Designing a minibinder against a MoaD/ThiS family protein

This site on a MoaD/ThiS family protein from Flavobacteriales posed a mixed chemical problem. A binder had to cover exposed aromatic and aliphatic side chains, find partners for backbone groups in the target's tail, and accommodate positive charges nearby. All structures were models, and every gain or loss of binding was computed, not measured.

Target sequence: MKLVVKYFGAIAEYLEMSEEHWELEVSSSMQVREVLESRHPGLKEFTYAVSVNRKLSDVLTDSEENVEIAVLPPFAGG

Starting binder, 81 residues: MSEEEEEEEEELLRLLAIWIKTMMELDLRSGADPEEIMERAKKQVHAFVKSMGAEEIGEKVDKLLEKFREYLEKLAEELAA

Co-folded model of the target and the binder:
Amino acid sequence: MKLVVKYFGAIAEYLEMSEEHWELEVSSSMQVREVLESRHPGLKEFTYAVSVNRKLSDVLTDSEENVEIAVLPPFAGG
Amino acid sequence: MSEEEEEEEEELLRLLAIWIKTMMELDLRSGADPEEIMERAKKQVHAFVKSMGAEEIGEKVDKLLEKFREYLEKLAEELAA
């Protein structure tokens, strides 16, 4: 599975990046937040919403080869 | 516009509404200035929509943000009470 992960606002500033490309093996389903926070432990300090292919979702499944993830933080710096 | 395109637009607007509402509330409760929240939300939501290739819904995004300005002002008043 190939992921395009997009970061916005304060999270993009923290990571000093707005976009990241991953390859990940998903055998059944995985929690998106666990994957994100495993890669970037500092995300545990943020409140954020996650979209998967433009829909609110908490899980990655093995149903698609290419997936777009957006990490959506507070606007003003909470 | 096809039925599939209308459904995708509606899903995106629903995502935006949840993102905006949830994060504006968090920012306000954290002490951020309502005008700053609105200014940053407008920039960040439009940047998000552009990154998703959905710039055509920009007018609907502006209307959505204006509704949330009213909501944010009411919430700020309640928190000050």
């Amino acid at each position: 599975m190939k992921l395009v992960v997009k970061y916005f606002g304060a999270i993009a500033e923290y990571l000093e990046m707005s976009e990241e490309h991953w390859e990940l093996e998903v055998s059944s389903s995985m929690q998106v937040r666990e994957v994100l926070e495993s890669r970037h432990p500092g995300l545990k300090e943020f409140t954020y919403a996650v979209s998967v292919n433009r829909k609110l979702s908490d899980v990655l499944t093995d149903s698609e080869e290419n997936v777009e993830i957006a990490v959506l933080p507070p606007f003003a710096g909470g | 516009m096809s039925e599939e395109e209308e459904e995708e637009e509606e899903e995106l607007l629903r995502l935006l509404a949840i993102w905006i509402k949830t994060m504006m509330e968090l920012d306000l409760r954290s002490g951020a200035d309502p005008e700053e929240i609105m200014e940053r939300a407008k920039k960040q939501v439009h940047a998000f929509v552009k990154s998703m290739g959905a710039e055509e819904i920009g007018e609907k995004v502006d209307k959505l943000l204006e509704k949330f300005r009213e909501y944010l002002e009411k919430l700020a008043e309640e928190l000050a009470a």

On the binder's first helix, L15 and I18 lay against target L56, while W19, M23, M24 and L26 gathered around target L72 to F75. Binder W19 hydrogen-bonded to the target backbone at P73, and binder D27 did so at F75 and A76. The second helix helped enclose target F75 and set F48 against target F8 and L72, while its S51 and M52 made backbone hydrogen bonds to target K6 and R54. Each step modified the baseline, meaning the best design so far.

When M23D, L26T, F48Y and S51A were applied, predicted binding fell sharply. The variant could not be placed reliably on the target. Putting a charge where binder M23 had covered target Y48 and P73 to F75 may have been costly, but the four swaps could not be separated.

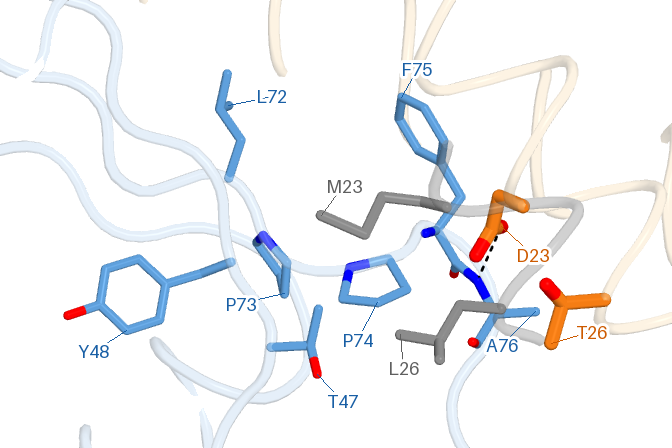
M23D and L26T are shown with old side chains gray, new ones orange, and target T47, Y48 and L72 to A76 blue. Here and below, any dashes link polar atoms that lie close in one sampled model; only those that persist from model to model count as bonds in the text.

F48L alone sent predicted binding far below the baseline. The binder's ring had rested on target F8 and L72, and with leucine no dependable complex emerged. In this background, the smaller side chain may have buried too little surface to hold the second helix in place.

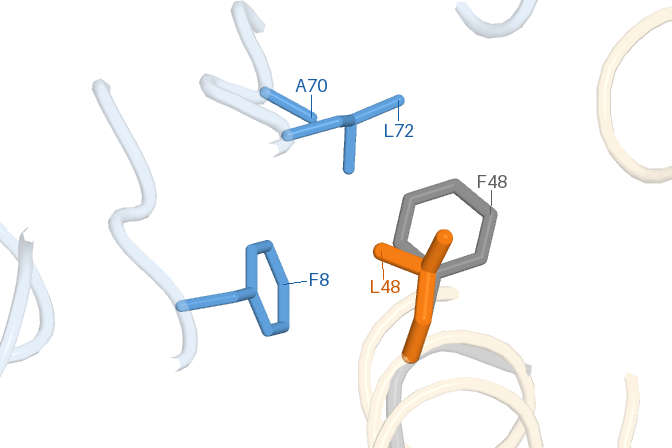
F48L is laid onto the earlier design's pose beside target F8, A70 and L72.

With Q44D installed, the design was predicted to be a far superior binder and became the baseline. Aspartate stayed against target F75 but gave up glutamine's hydrogen bond to its backbone. Binder S51 gained a hydrogen bond to target K6, and binder R40 left target A76. The shorter side chain may have let the helix settle differently, though these contacts hardly explained so large a gain.

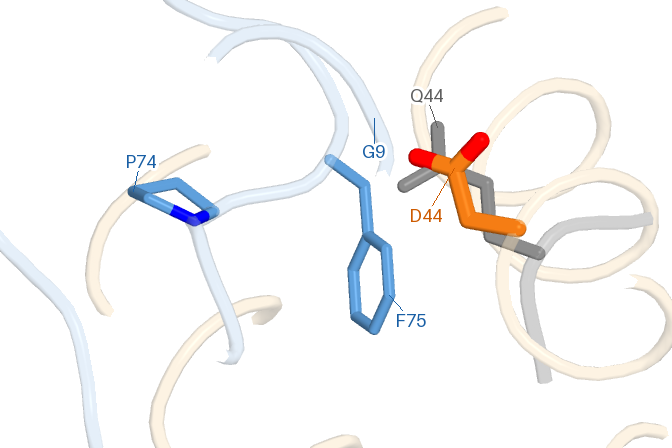
Q44D is shown with target G9, P74 and F75.

The computed effect of D27L was a large reduction in binding, and the swap was dropped. The variant had no trustworthy bound arrangement. Leucine could not replace aspartate's hydrogen bonds to the backbone of target F75 and A76, which probably left those polar groups without a partner.

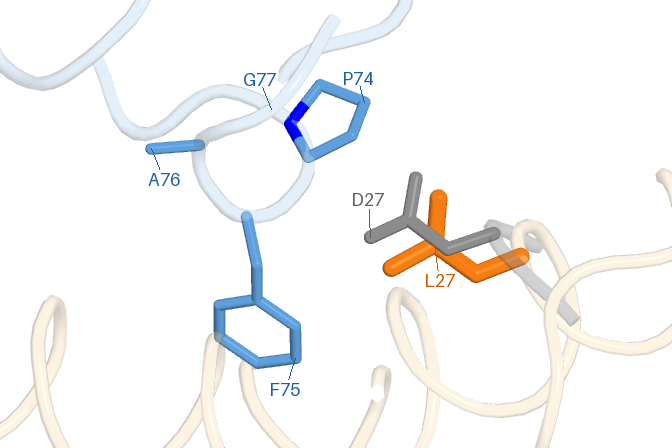
D27L is shown with target P74, F75, A76 and G77.

For the variant with E11D and I20L, predicted binding improved, and both swaps were kept. These first-helix positions had only grazed the target, but D11 now lay against target K55 and L20 against target F75. Binder W19 reached target F8 and binder M52 reached target K6, while binder V45 left F75 and binder S51 lost its added hydrogen bond. An acid nearer the lysine or closer packing on the ring could each have helped.

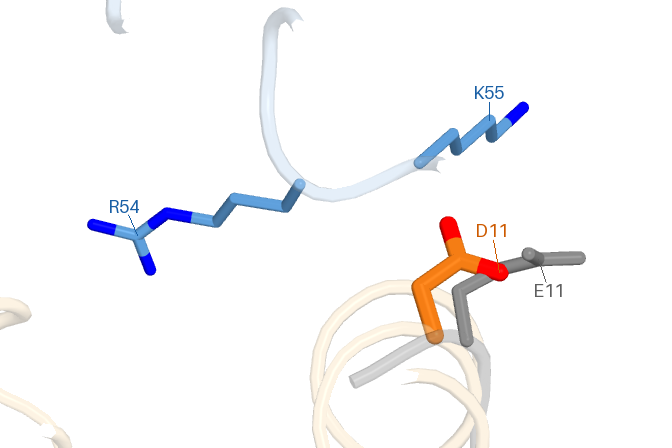
E11D is shown with target R54 and K55.

When L26V was applied, predicted binding stayed about flat, and the baseline stood. Valine met target T47 and P74 as leucine had, and binder M23 also reached T47. A smaller hydrophobic group apparently sufficed here.

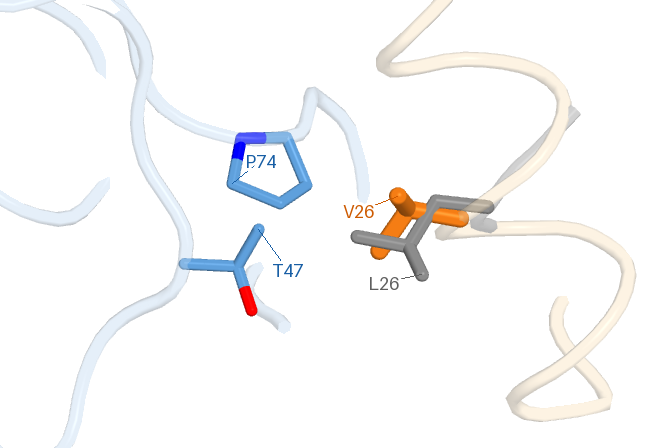
L26V is shown with target T47 and P74.

R40G with K50R left computed binding level with the baseline, and the pair was not adopted. Glycine gave up most of arginine's contact with target F75, suggesting that it was dispensable. Binder position 50, also on the second helix, had no lasting target contact with either side chain.

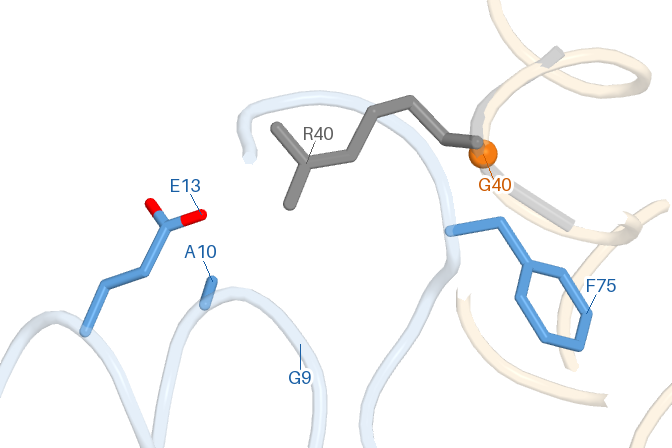
R40G is shown with target G9, A10, E13 and F75.

With L15Q, L20F, D27E and F48L installed, the design was predicted to be a far inferior binder and was set aside. No convincing complex was modelled. Glutamine brought polarity to where binder L15 had covered target S51, R54, L56 and L72, phenylalanine added bulk near target F75, and glutamate lengthened the acid that held the target backbone. Any of these, or F48L, could have contributed.

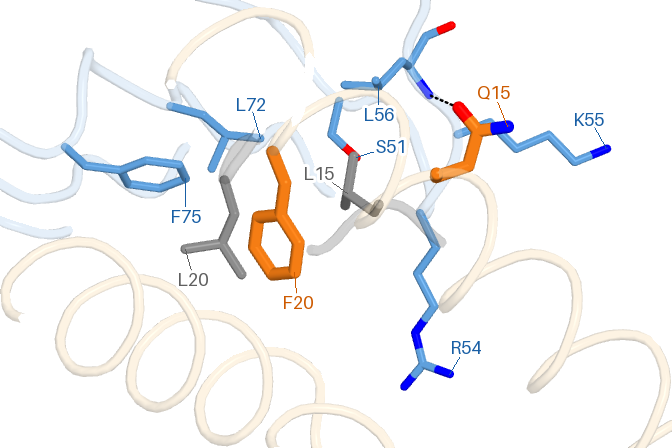
L15Q and L20F are shown with target S51, R54, K55, L56, L72, P73 and F75.

The predicted effect of I18Q, R40G, K43R and F48L was an improvement, and all four entered the baseline. Binder Q18 still lay on target L56, while G40 and R43 only brushed target F75. Binder L48 kept target F8 but lost L72, and binder M52 left target K6. These contacts did not explain the gain. F48L had been very damaging alone in the starting design, so its effect seemed to depend on the surrounding sequence, now including D11, L20, D44 and this step's other swaps.

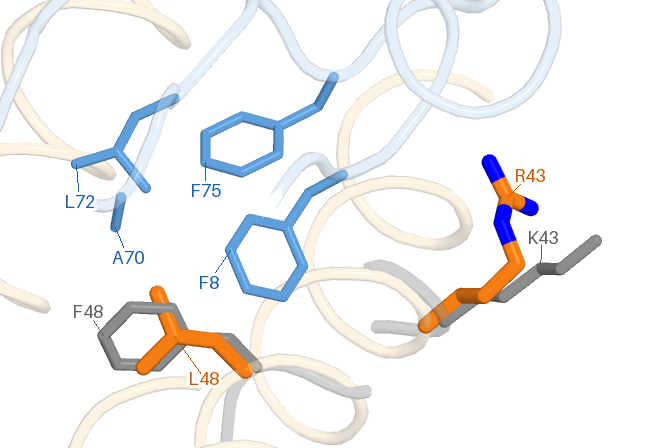
F48L and K43R are shown with target F8, A70, L72 and F75.

For the variant with M23G and A32Y, predicted binding persisted about unchanged, so neither was kept. Glycine surrendered nearly all of methionine's packing across target Y48, A49 and P73 to F75. Tyrosine extended from a binder loop onto target A76 and G77, where alanine had only skimmed A76. The new surface may have offset the loss, or both may have mattered little.

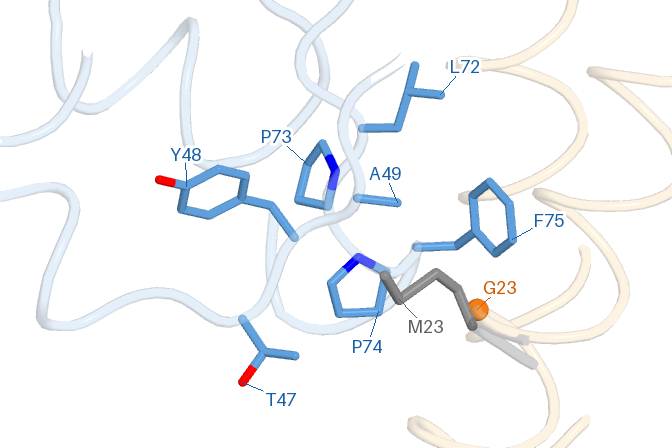
M23G is shown with target T47 to A49 and L72 to F75.

When K42R was applied, computed binding held roughly steady, as did the baseline. This second-helix position kept its positive charge and made no persistent target contact before or after.

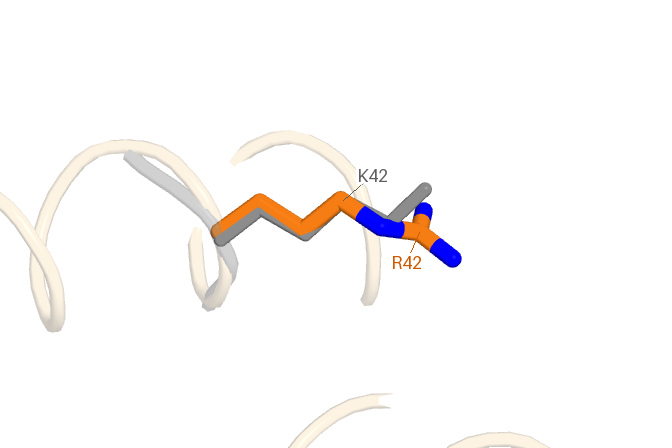
K42R is shown with no target residue close enough to draw.

E73R left predicted binding about even with the baseline and was not retained. Neither side chain engaged the target steadily from the binder's third helix, which probably explained why reversing the charge mattered so little.

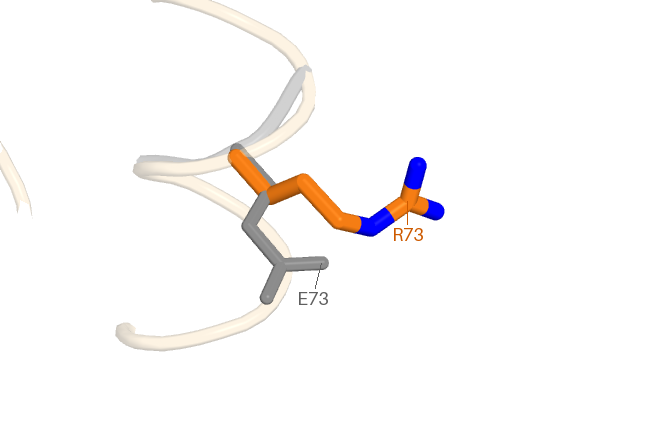
E73R is shown with no target residue near enough to include.

With A32F and G40K installed, the design was modelled as a roughly equivalent binder, and the baseline stayed. Phenylalanine covered target A76 and G77, and lysine restored packing on target F75. Binder D27 gained a hydrogen bond to the backbone of target G77 but lost touch with P74. Added contact along the tail thus brought no clear benefit.

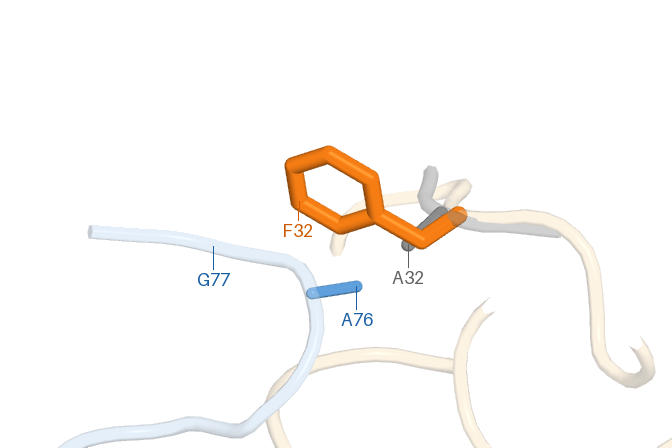
A32F is shown with target A76 and G77.

The computed effect of D44R, L48F, S51A and E73Y was a large reduction, and none was kept. Yet binder R44 added hydrogen bonds to the backbone of target P74 and G77, and binder F48 regained target L72. Binder Y73 stayed clear of the interface. Alanine lost the hydrogen bonds that binder S51 made to target K6 in this baseline, and binder L15, W19 and D27 lost packing on target L72, F8 and P74, respectively. Those losses, or reversing the charge at binder position 44, may have outweighed the additions.

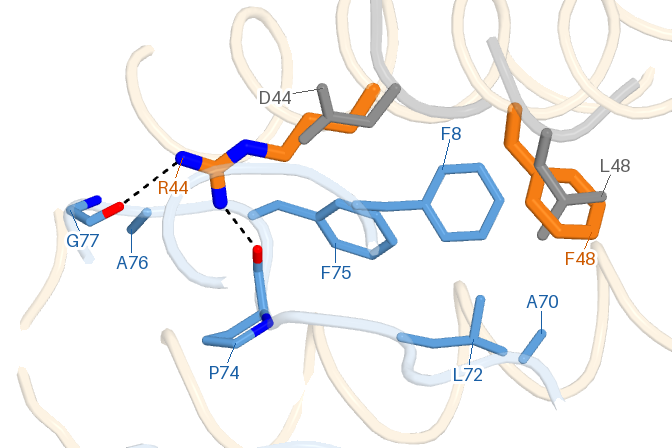
D44R and L48F are shown with target F8, A70, L72 and P74 to G77.

For the variant with L15V, L20Y, S51E and M52D, predicted binding deteriorated badly, and the baseline remained. Its placement was too uncertain to read contacts from. Acids might have seemed suited to target K6 and R54, but binder M52 had also touched target E68, which could repel aspartate. Altered packing at binder positions 15 and 20 was another possible cause.

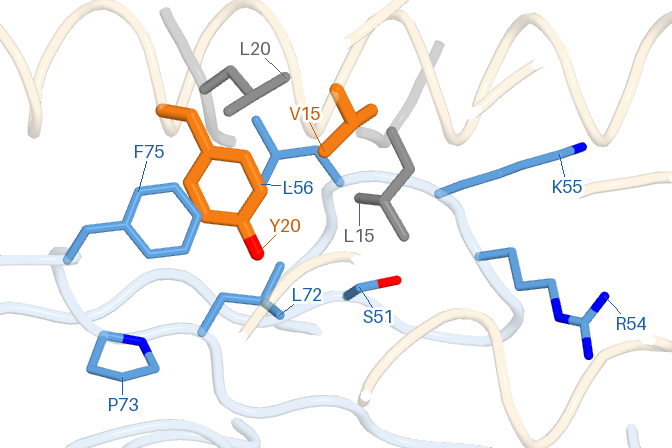
L15V and L20Y are shown with target S51, R54, K55, L56, L72, P73 and F75.

When L48T was applied, predicted binding dropped steeply, so leucine stayed. Threonine still touched target F8, but a shorter, partly polar side chain probably covered the ring less well. Binder D27 also left target P74, although that had happened without penalty in the A32F and G40K step.

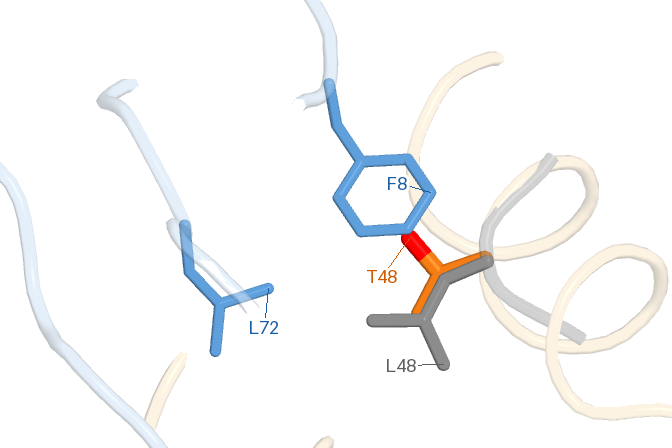
L48T is shown with target F8 and L72.

L12I with L48V put computed binding below the baseline, and both were dropped. Binder I12 moved closer to target R54, V48 stayed on target F8, and I37 reached target F75. However, binder W19, D27 and M52 lost packing on target F8, P74 and E68, respectively. The milder loss than with threonine fitted a preference for a nonpolar group at binder position 48, though valine was not tested alone.

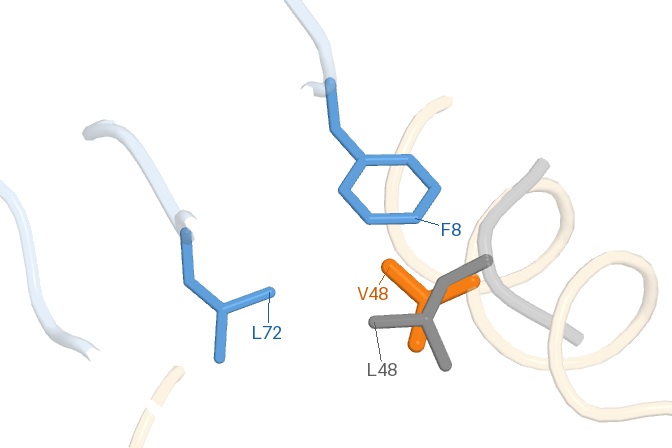
L48V is shown with target F8 and L72.

The best design overall carried E11D, I18Q, I20L, R40G, K43R, Q44D and F48L. It was predicted to bind far better than the start, with a confidently modelled interface.

Final binder: MSEEEEEEEEDLLRLLAQWLKTMMELDLRSGADPEEIMEGAKRDVHALVKSMGAEEIGEKVDKLLEKFREYLEKLAEELAA

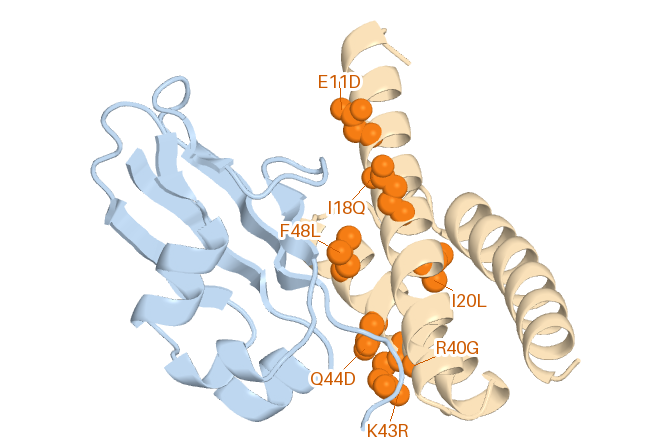
The final complex is shown with the target pale blue, the binder pale orange, and side chains that differ from the start as orange spheres.

Taken together, the predictions favored a binder that enclosed target F75 with hydrophobic residues, here W19, L20, M23, M24 and A41, while D27 hydrogen-bonded to the adjacent target backbone. Single swaps supported aspartate over leucine at binder position 27 and over glutamine at 44. Opposite target F8, binder position 48 did best with a sizeable nonpolar side chain, phenylalanine in the starting background and leucine in the final one. The favored models also kept binder L15 on target L56 and L72, binder S51 at target K6 and binder M52 at target R54, though these positions were changed only in groups.

The predictions argued against threonine at binder position 48 and, less directly, against valine there, arginine at 44, and acids at 23, 51 or 52. They left room for variation at binder positions 26, 32, 40, 42, 50 and 73, and extra contacts alone were no assurance of better predicted binding.